The target is DNA-deoxyinosine glycosylase from an Alphaproteobacteria bacterium.

Target sequence: MKASTESSIPKRSFPPIADARARVLVLGTLPGEESLRRREYYAHPRNLFWPIVFALFGATPAMNYAERLAFVAARRIALWDVCELAEREASADAAIRRERPNAIDRLLDTHPLIRAVAFNGSGARRLYDRHFARRAELAYLALPSTSPAHARLDFAAKLARWTALREALSGL

Starting minibinder sequence: MYEDMSYAELVNLFKKAVEAEAPIDFIMLLAKLILEKQEEDPGIAKRLGFTEDDLEDVADYLYN

All structures here were predicted, and every verdict on binding was computed from them rather than measured.

## Variant 1: M28F

M28F, in the binder's second helix, scored level with the starting design, which remained the current lead. Methionine had rested against target R12, L30 and L85; phenylalanine kept L30 and traded the others for T29. Exchanging a flexible hydrophobic side chain for a rigid one apparently offered little.

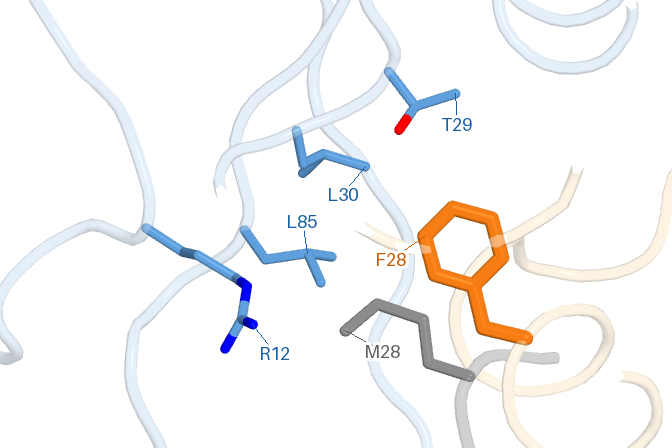
M28F beside target R12, T29, L30 and L85, with the old side chain gray, the new one orange and target residues blue. Throughout, dashed lines are the polar contacts of just the one model drawn; the discussion ignores those that don't recur across predictions.

## Variant 2: E21Q

The loop swap E21Q was predicted to be tolerated, without gain, and was not kept. Neutral glutamine gave up glutamate's salt bridge to target R130 but lay against both R130 and E99. The binder shifted, and a new salt bridge from its D25 to target R12 may have compensated.

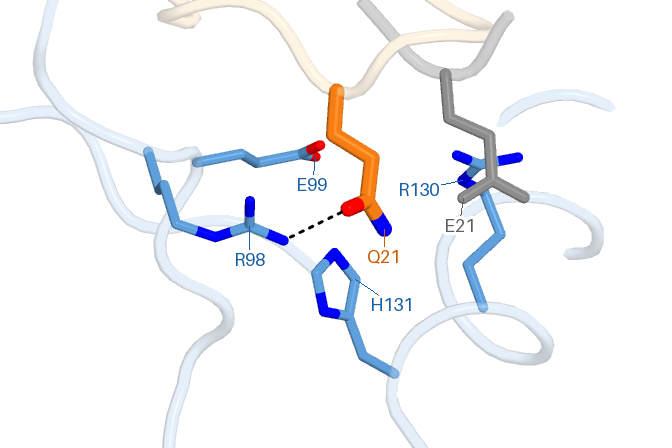
E21Q with target R98, E99, R130 and H131.

## Variant 3: M28Q

M28Q scored above the starting design and became the current lead. Glutamine only grazed target L30 and R97, giving up methionine's packing. Elsewhere, binder E19 gained a salt bridge to target R130, and binder Q38 a hydrogen bond to target H150, so the benefit may have been indirect.

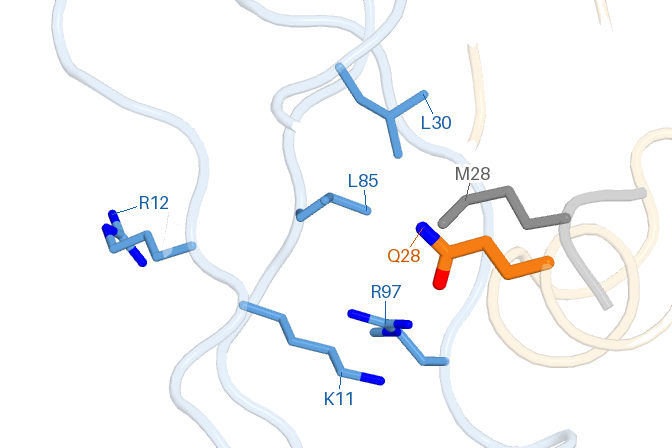
M28Q among target R12, L30, L85 and R97.

## Variant 4: E52W

E52W, in the binder's fourth helix, outperformed the current lead in silico and was carried forward. Glutamate had hydrogen-bonded to the backbone of target R152; tryptophan lost that bond but still lay against the arginine. Aromatic rings pair well with arginine, though a new hydrogen bond from binder E21 to target H131 may also have helped.

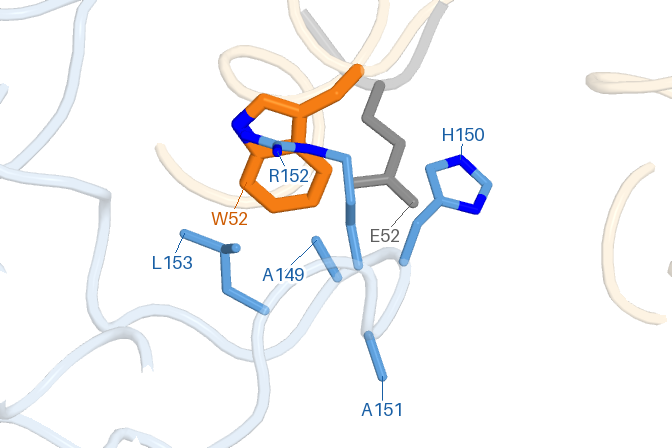
E52W near target H150, A151 and R152.

## Variant 5: D57A/Y61E/Y63A/N64Y

D57A/Y61E/Y63A/N64Y, at the binder's C-terminal end, scored far below the current lead and was dropped. No reliable binding mode emerged. Previously, binder D57 had paired with target R126, Y61 had touched target L30, Y63 had nestled against target H44 and P148, and N64 had made backbone bonds to target G32 and S35. Losing a charge and aromatic packing together probably hurt, but no single swap can be blamed.

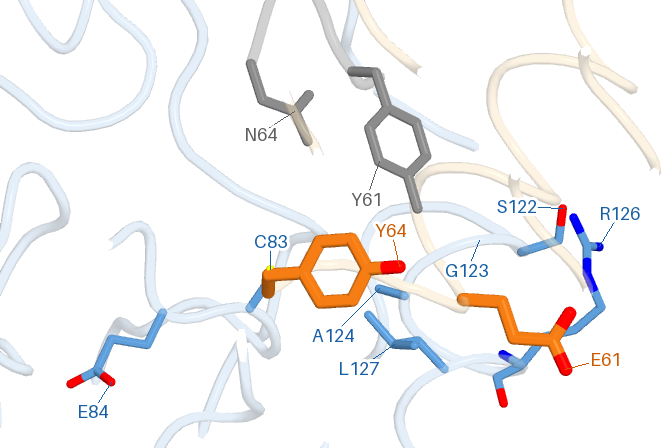
N64Y and Y61E laid onto the earlier pose, with target C83, E84, S122 and R126.

## Variant 6: Q28K/A45T/E56T/D60S

Q28K/A45T/E56T/D60S was predicted to be severely damaging and was discarded, its placement uncertain. Binder Q28 and A45 had made little or no contact, whereas E56 had hydrogen-bonded to target S122 and S145, and D60 to target S145 and S147. Threonine and serine may lack the reach and charge to replace those fourth-helix carboxylates, although neither swap was tested alone.

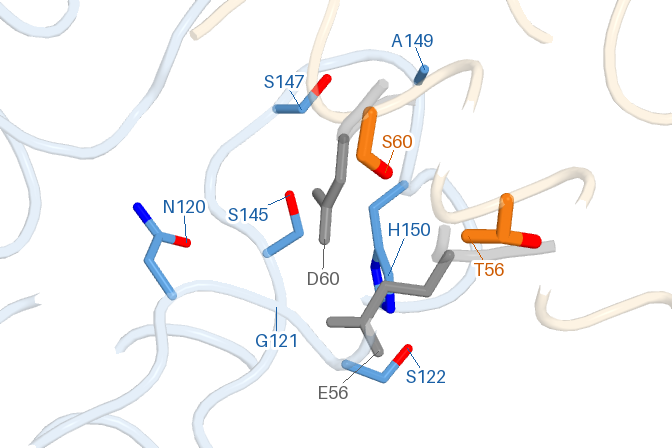
D60S and E56T with target S122, S145 and S147.

## Variant 7: E21K

E21K underperformed the current lead in silico and was set aside. Reversing the charge replaced bonds to target R130 and H131 with a salt bridge to target E33. The binder moved, taking its I24 from target L30 and L85 to R46 and P148, and the new contacts seemingly did not repay the losses.

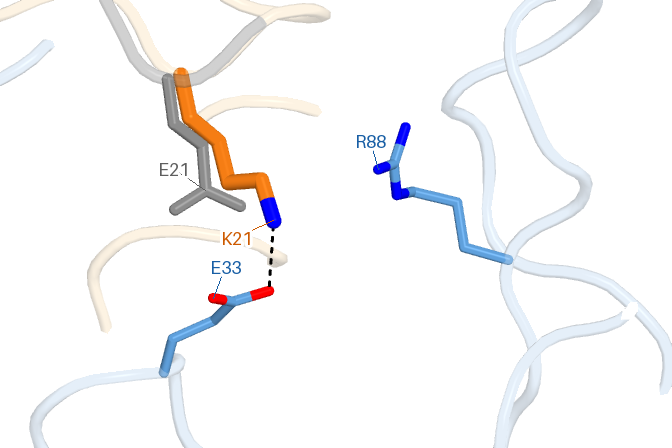
E21K with target E33 and R88, the old binder laid onto the new pose.

## Variant 8: E21K/L48F/L55M/L62V

E21K/L48F/L55M/L62V scored above the current lead, and all four swaps were kept. The pose changed, with binder K21 again pairing with target E33. Binder V62 made a backbone hydrogen bond to E33, which leucine had only brushed. Binder M55 lost leucine's contact with target H150, and position 48, in the third helix, still had no lasting contact. Since E21K alone had hurt, one or more companion swaps presumably made the difference.

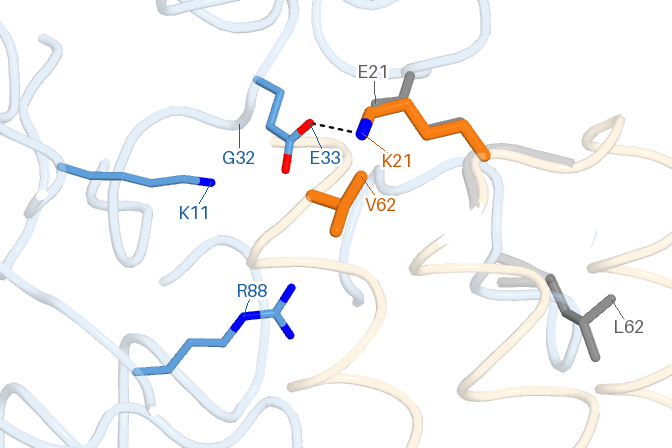
E21K and L62V with target K11, G32, E33 and R88, the old binder laid onto the new pose.

## Variant 9: D53Q

With D53Q, in the fourth helix, the binder scored below the current lead, which stood. Aspartate had formed a hydrogen bond to target S122 and a salt bridge to R126; glutamine scarcely reached either. An amide cannot complement arginine's charge, which suggests that the acid mattered.

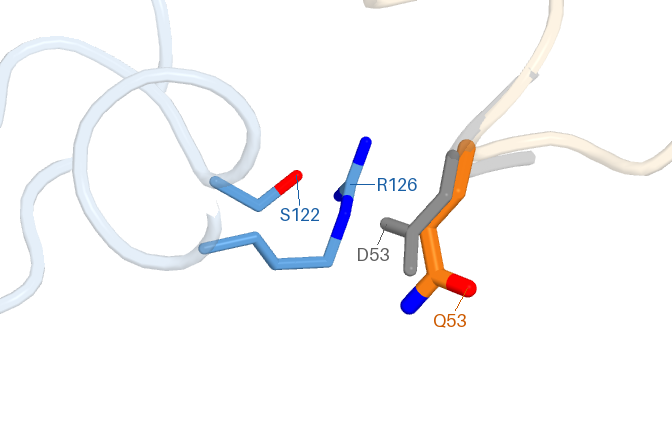
D53Q beside target S122 and R126.

## Variant 10: D25W

The second-helix swap D25W heavily underperformed in silico and was rejected. Aspartate had formed a salt bridge with target R46, and the variant could not be placed with confidence. Lost charge, added bulk or both could be responsible.

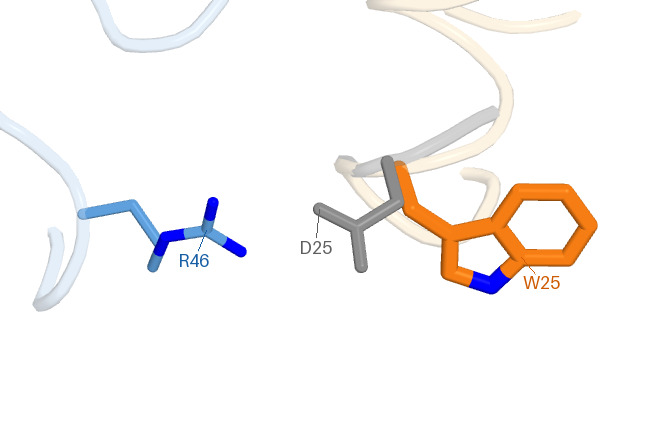
D25W laid onto the earlier pose, beside target R46.

## Variant 11: A59Q

A59Q scored far below the current lead and went no further. This fourth-helix alanine had sat in light contact with target S147 and A149, and the variant had no dependable pose. There may be too little room beside that target loop for glutamine: sparse contact need not mean free space.

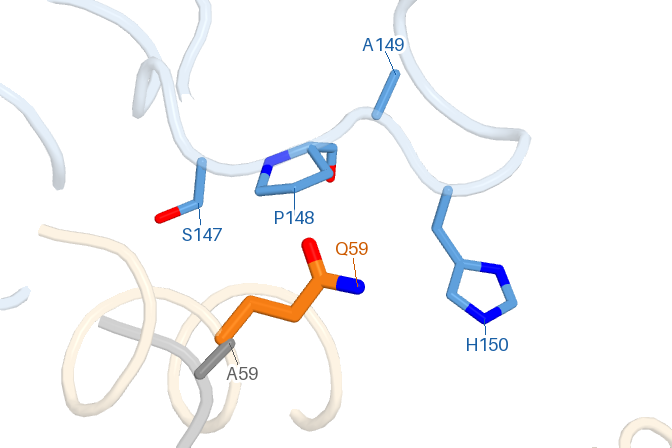
A59Q with target S147, P148, A149 and H150.

## Variant 12: Y63I

Y63I, near the end of the fourth helix, was predicted to be highly damaging and was not adopted. Tyrosine had lain against target H44, P148 and A149 while its backbone bonded to N47. With isoleucine the binding mode was unresolved, perhaps because a short, branched side chain cannot cover the same surface as a ring.

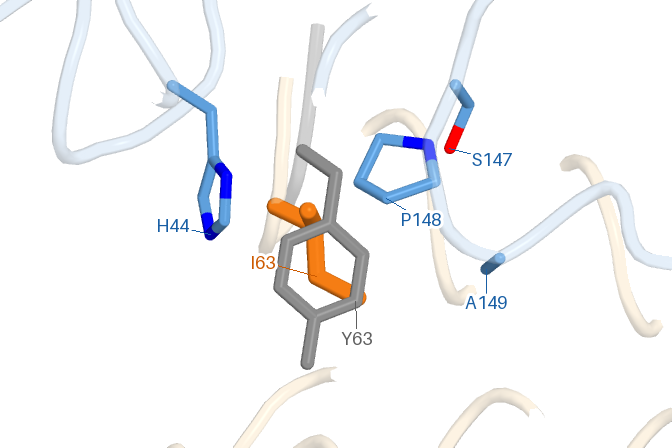
Y63I among target H44, S147, P148 and A149.

## Variant 13: Q28R/K32H/E56R/Y61A

Q28R/K32H/E56R/Y61A scored far below the current lead and was dropped, having no trustworthy pose. Binder Q28 and K32 had contacted target P148 and A151, respectively. Binder E56 had hydrogen-bonded to target S122 and H150, while Y61 had packed against target K11, L30, R88 and I96. The reversed charge at 56 and missing ring at 61 are plausible causes, but the effects cannot be separated.

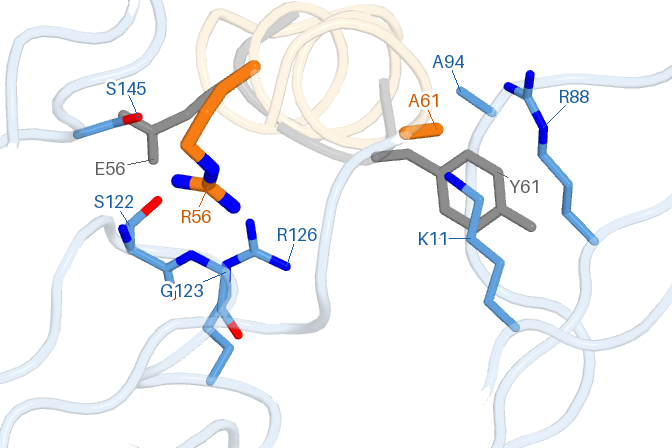
Y61A and E56R laid onto the earlier pose, with target K11, R88, S122 and S145.

## Variant 14: W52E

W52E, restoring the starting residue, was predicted to be advantageous and gave the new current lead. Tryptophan had leaned on target H150 and R152; glutamate now formed a salt bridge with R152. The binder also repositioned, its K21 leaving target E33 for hydrogen bonds with R97 and E99. Because the opposite swap had helped earlier, the preference here probably depends on the surrounding sequence and pose.

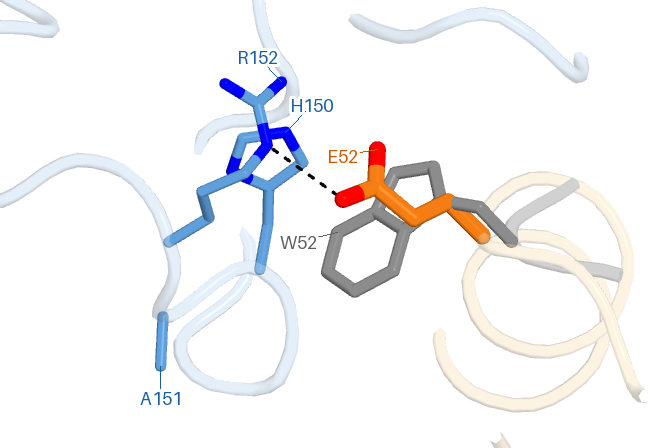
W52E beside target H150, A151 and R152.

## Variant 15: L35V

L35V, in the second helix, greatly underperformed in silico and was discarded. Leucine had only skimmed target A149 and valine made no stable contact, so local contacts do not explain the size of the drop. Binder K21 lost its bonds to target R97 and E99 and approached the like-charged R130, suggesting an indirect effect.

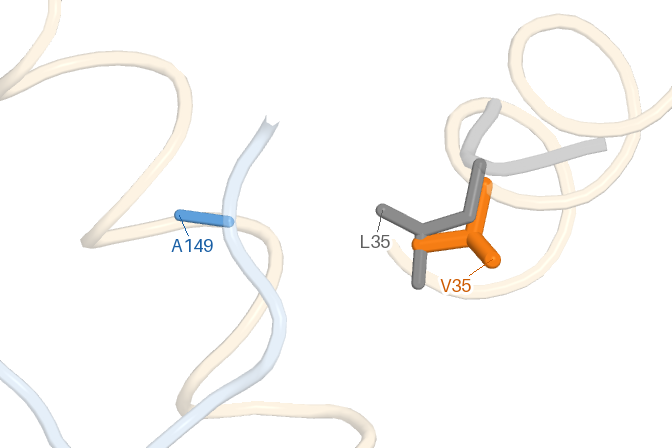
L35V near target A149.

## Variant 16: V62Y

V62Y, in the fourth helix, scored far below the current lead and was not kept. Valine had lightly touched target G32, E33, E34 and H44, whereas tyrosine packed against and hydrogen-bonded to E33. However, binder K21 and I24 lost their hydrogen bonds to the target's I96–E99 stretch. Accommodating the ring may have cost more there than it gained locally.

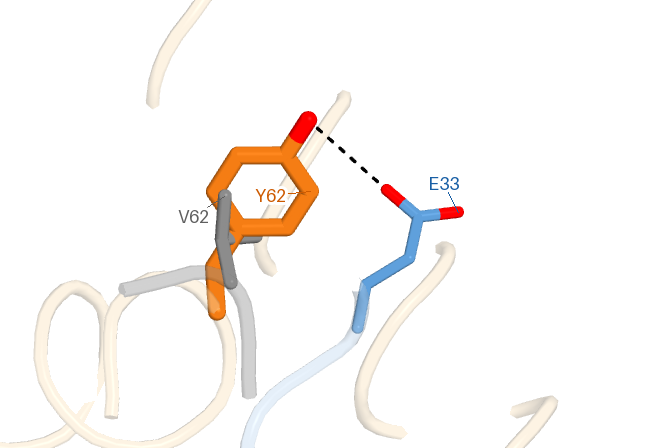
V62Y beside target E33.

## Variant 17: I24T

The second-helix swap I24T was predicted to be very damaging, leaving the current lead unchanged. Isoleucine had packed against target L85 and I96, with a backbone bond to I96. Threonine instead met target L30 and E99 in a shifted pose. Being smaller and polar, it was probably a poorer anchor for that hydrophobic patch.

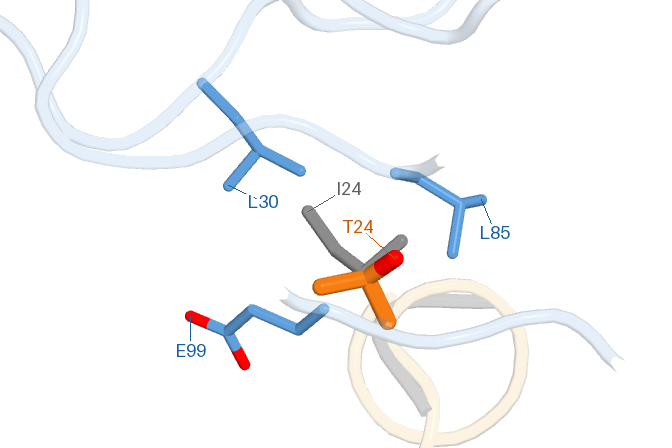
I24T with target L30, L85 and E99, the old binder laid onto the new pose.

## The resulting design

The best design overall was variant 14, carrying E21K/M28Q/L48F/L55M/L62V. It scored far above the start, with a confidently predicted interface.

Final sequence: MYEDMSYAELVNLFKKAVEAKAPIDFIQLLAKLILEKQEEDPGIAKRFGFTEDDMEDVADYVYN

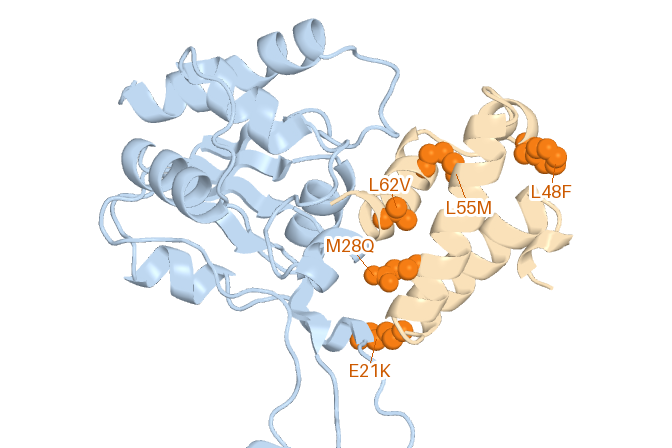
The whole final complex, with the target pale blue, the binder pale orange and side chains that differ from the start as orange spheres.

## What this target wants

The predictions favor an acidic face on the binder's fourth helix. In the final model, D53 and D57 paired with target R126, D53 and E56 hydrogen-bonded to target S122, D60 bonded to target T29, and E52 paired with target R152. D53 has the clearest individual support; positions 56, 57 and 60 changed only in groups, and the preference at 52 varied with context.

They also favor a hydrophobic side chain at binder position 24, against target L85 and I96, and an aromatic ring at 63, against target H44 and P148. Binder Y61 covered target L30 and R98, though it was never tested alone. Binder K21 and N64 added hydrogen bonds, while K32 and E39 formed salt bridges with target E33 and R46, respectively.

The predictions argue against neutralizing binder D53, making position 24 polar, removing the ring at 63, shortening L35, or adding bulk at 25, 59 or 62. Because this binder changed pose readily, a new local contact is best judged alongside whatever is lost across the rest of the interface.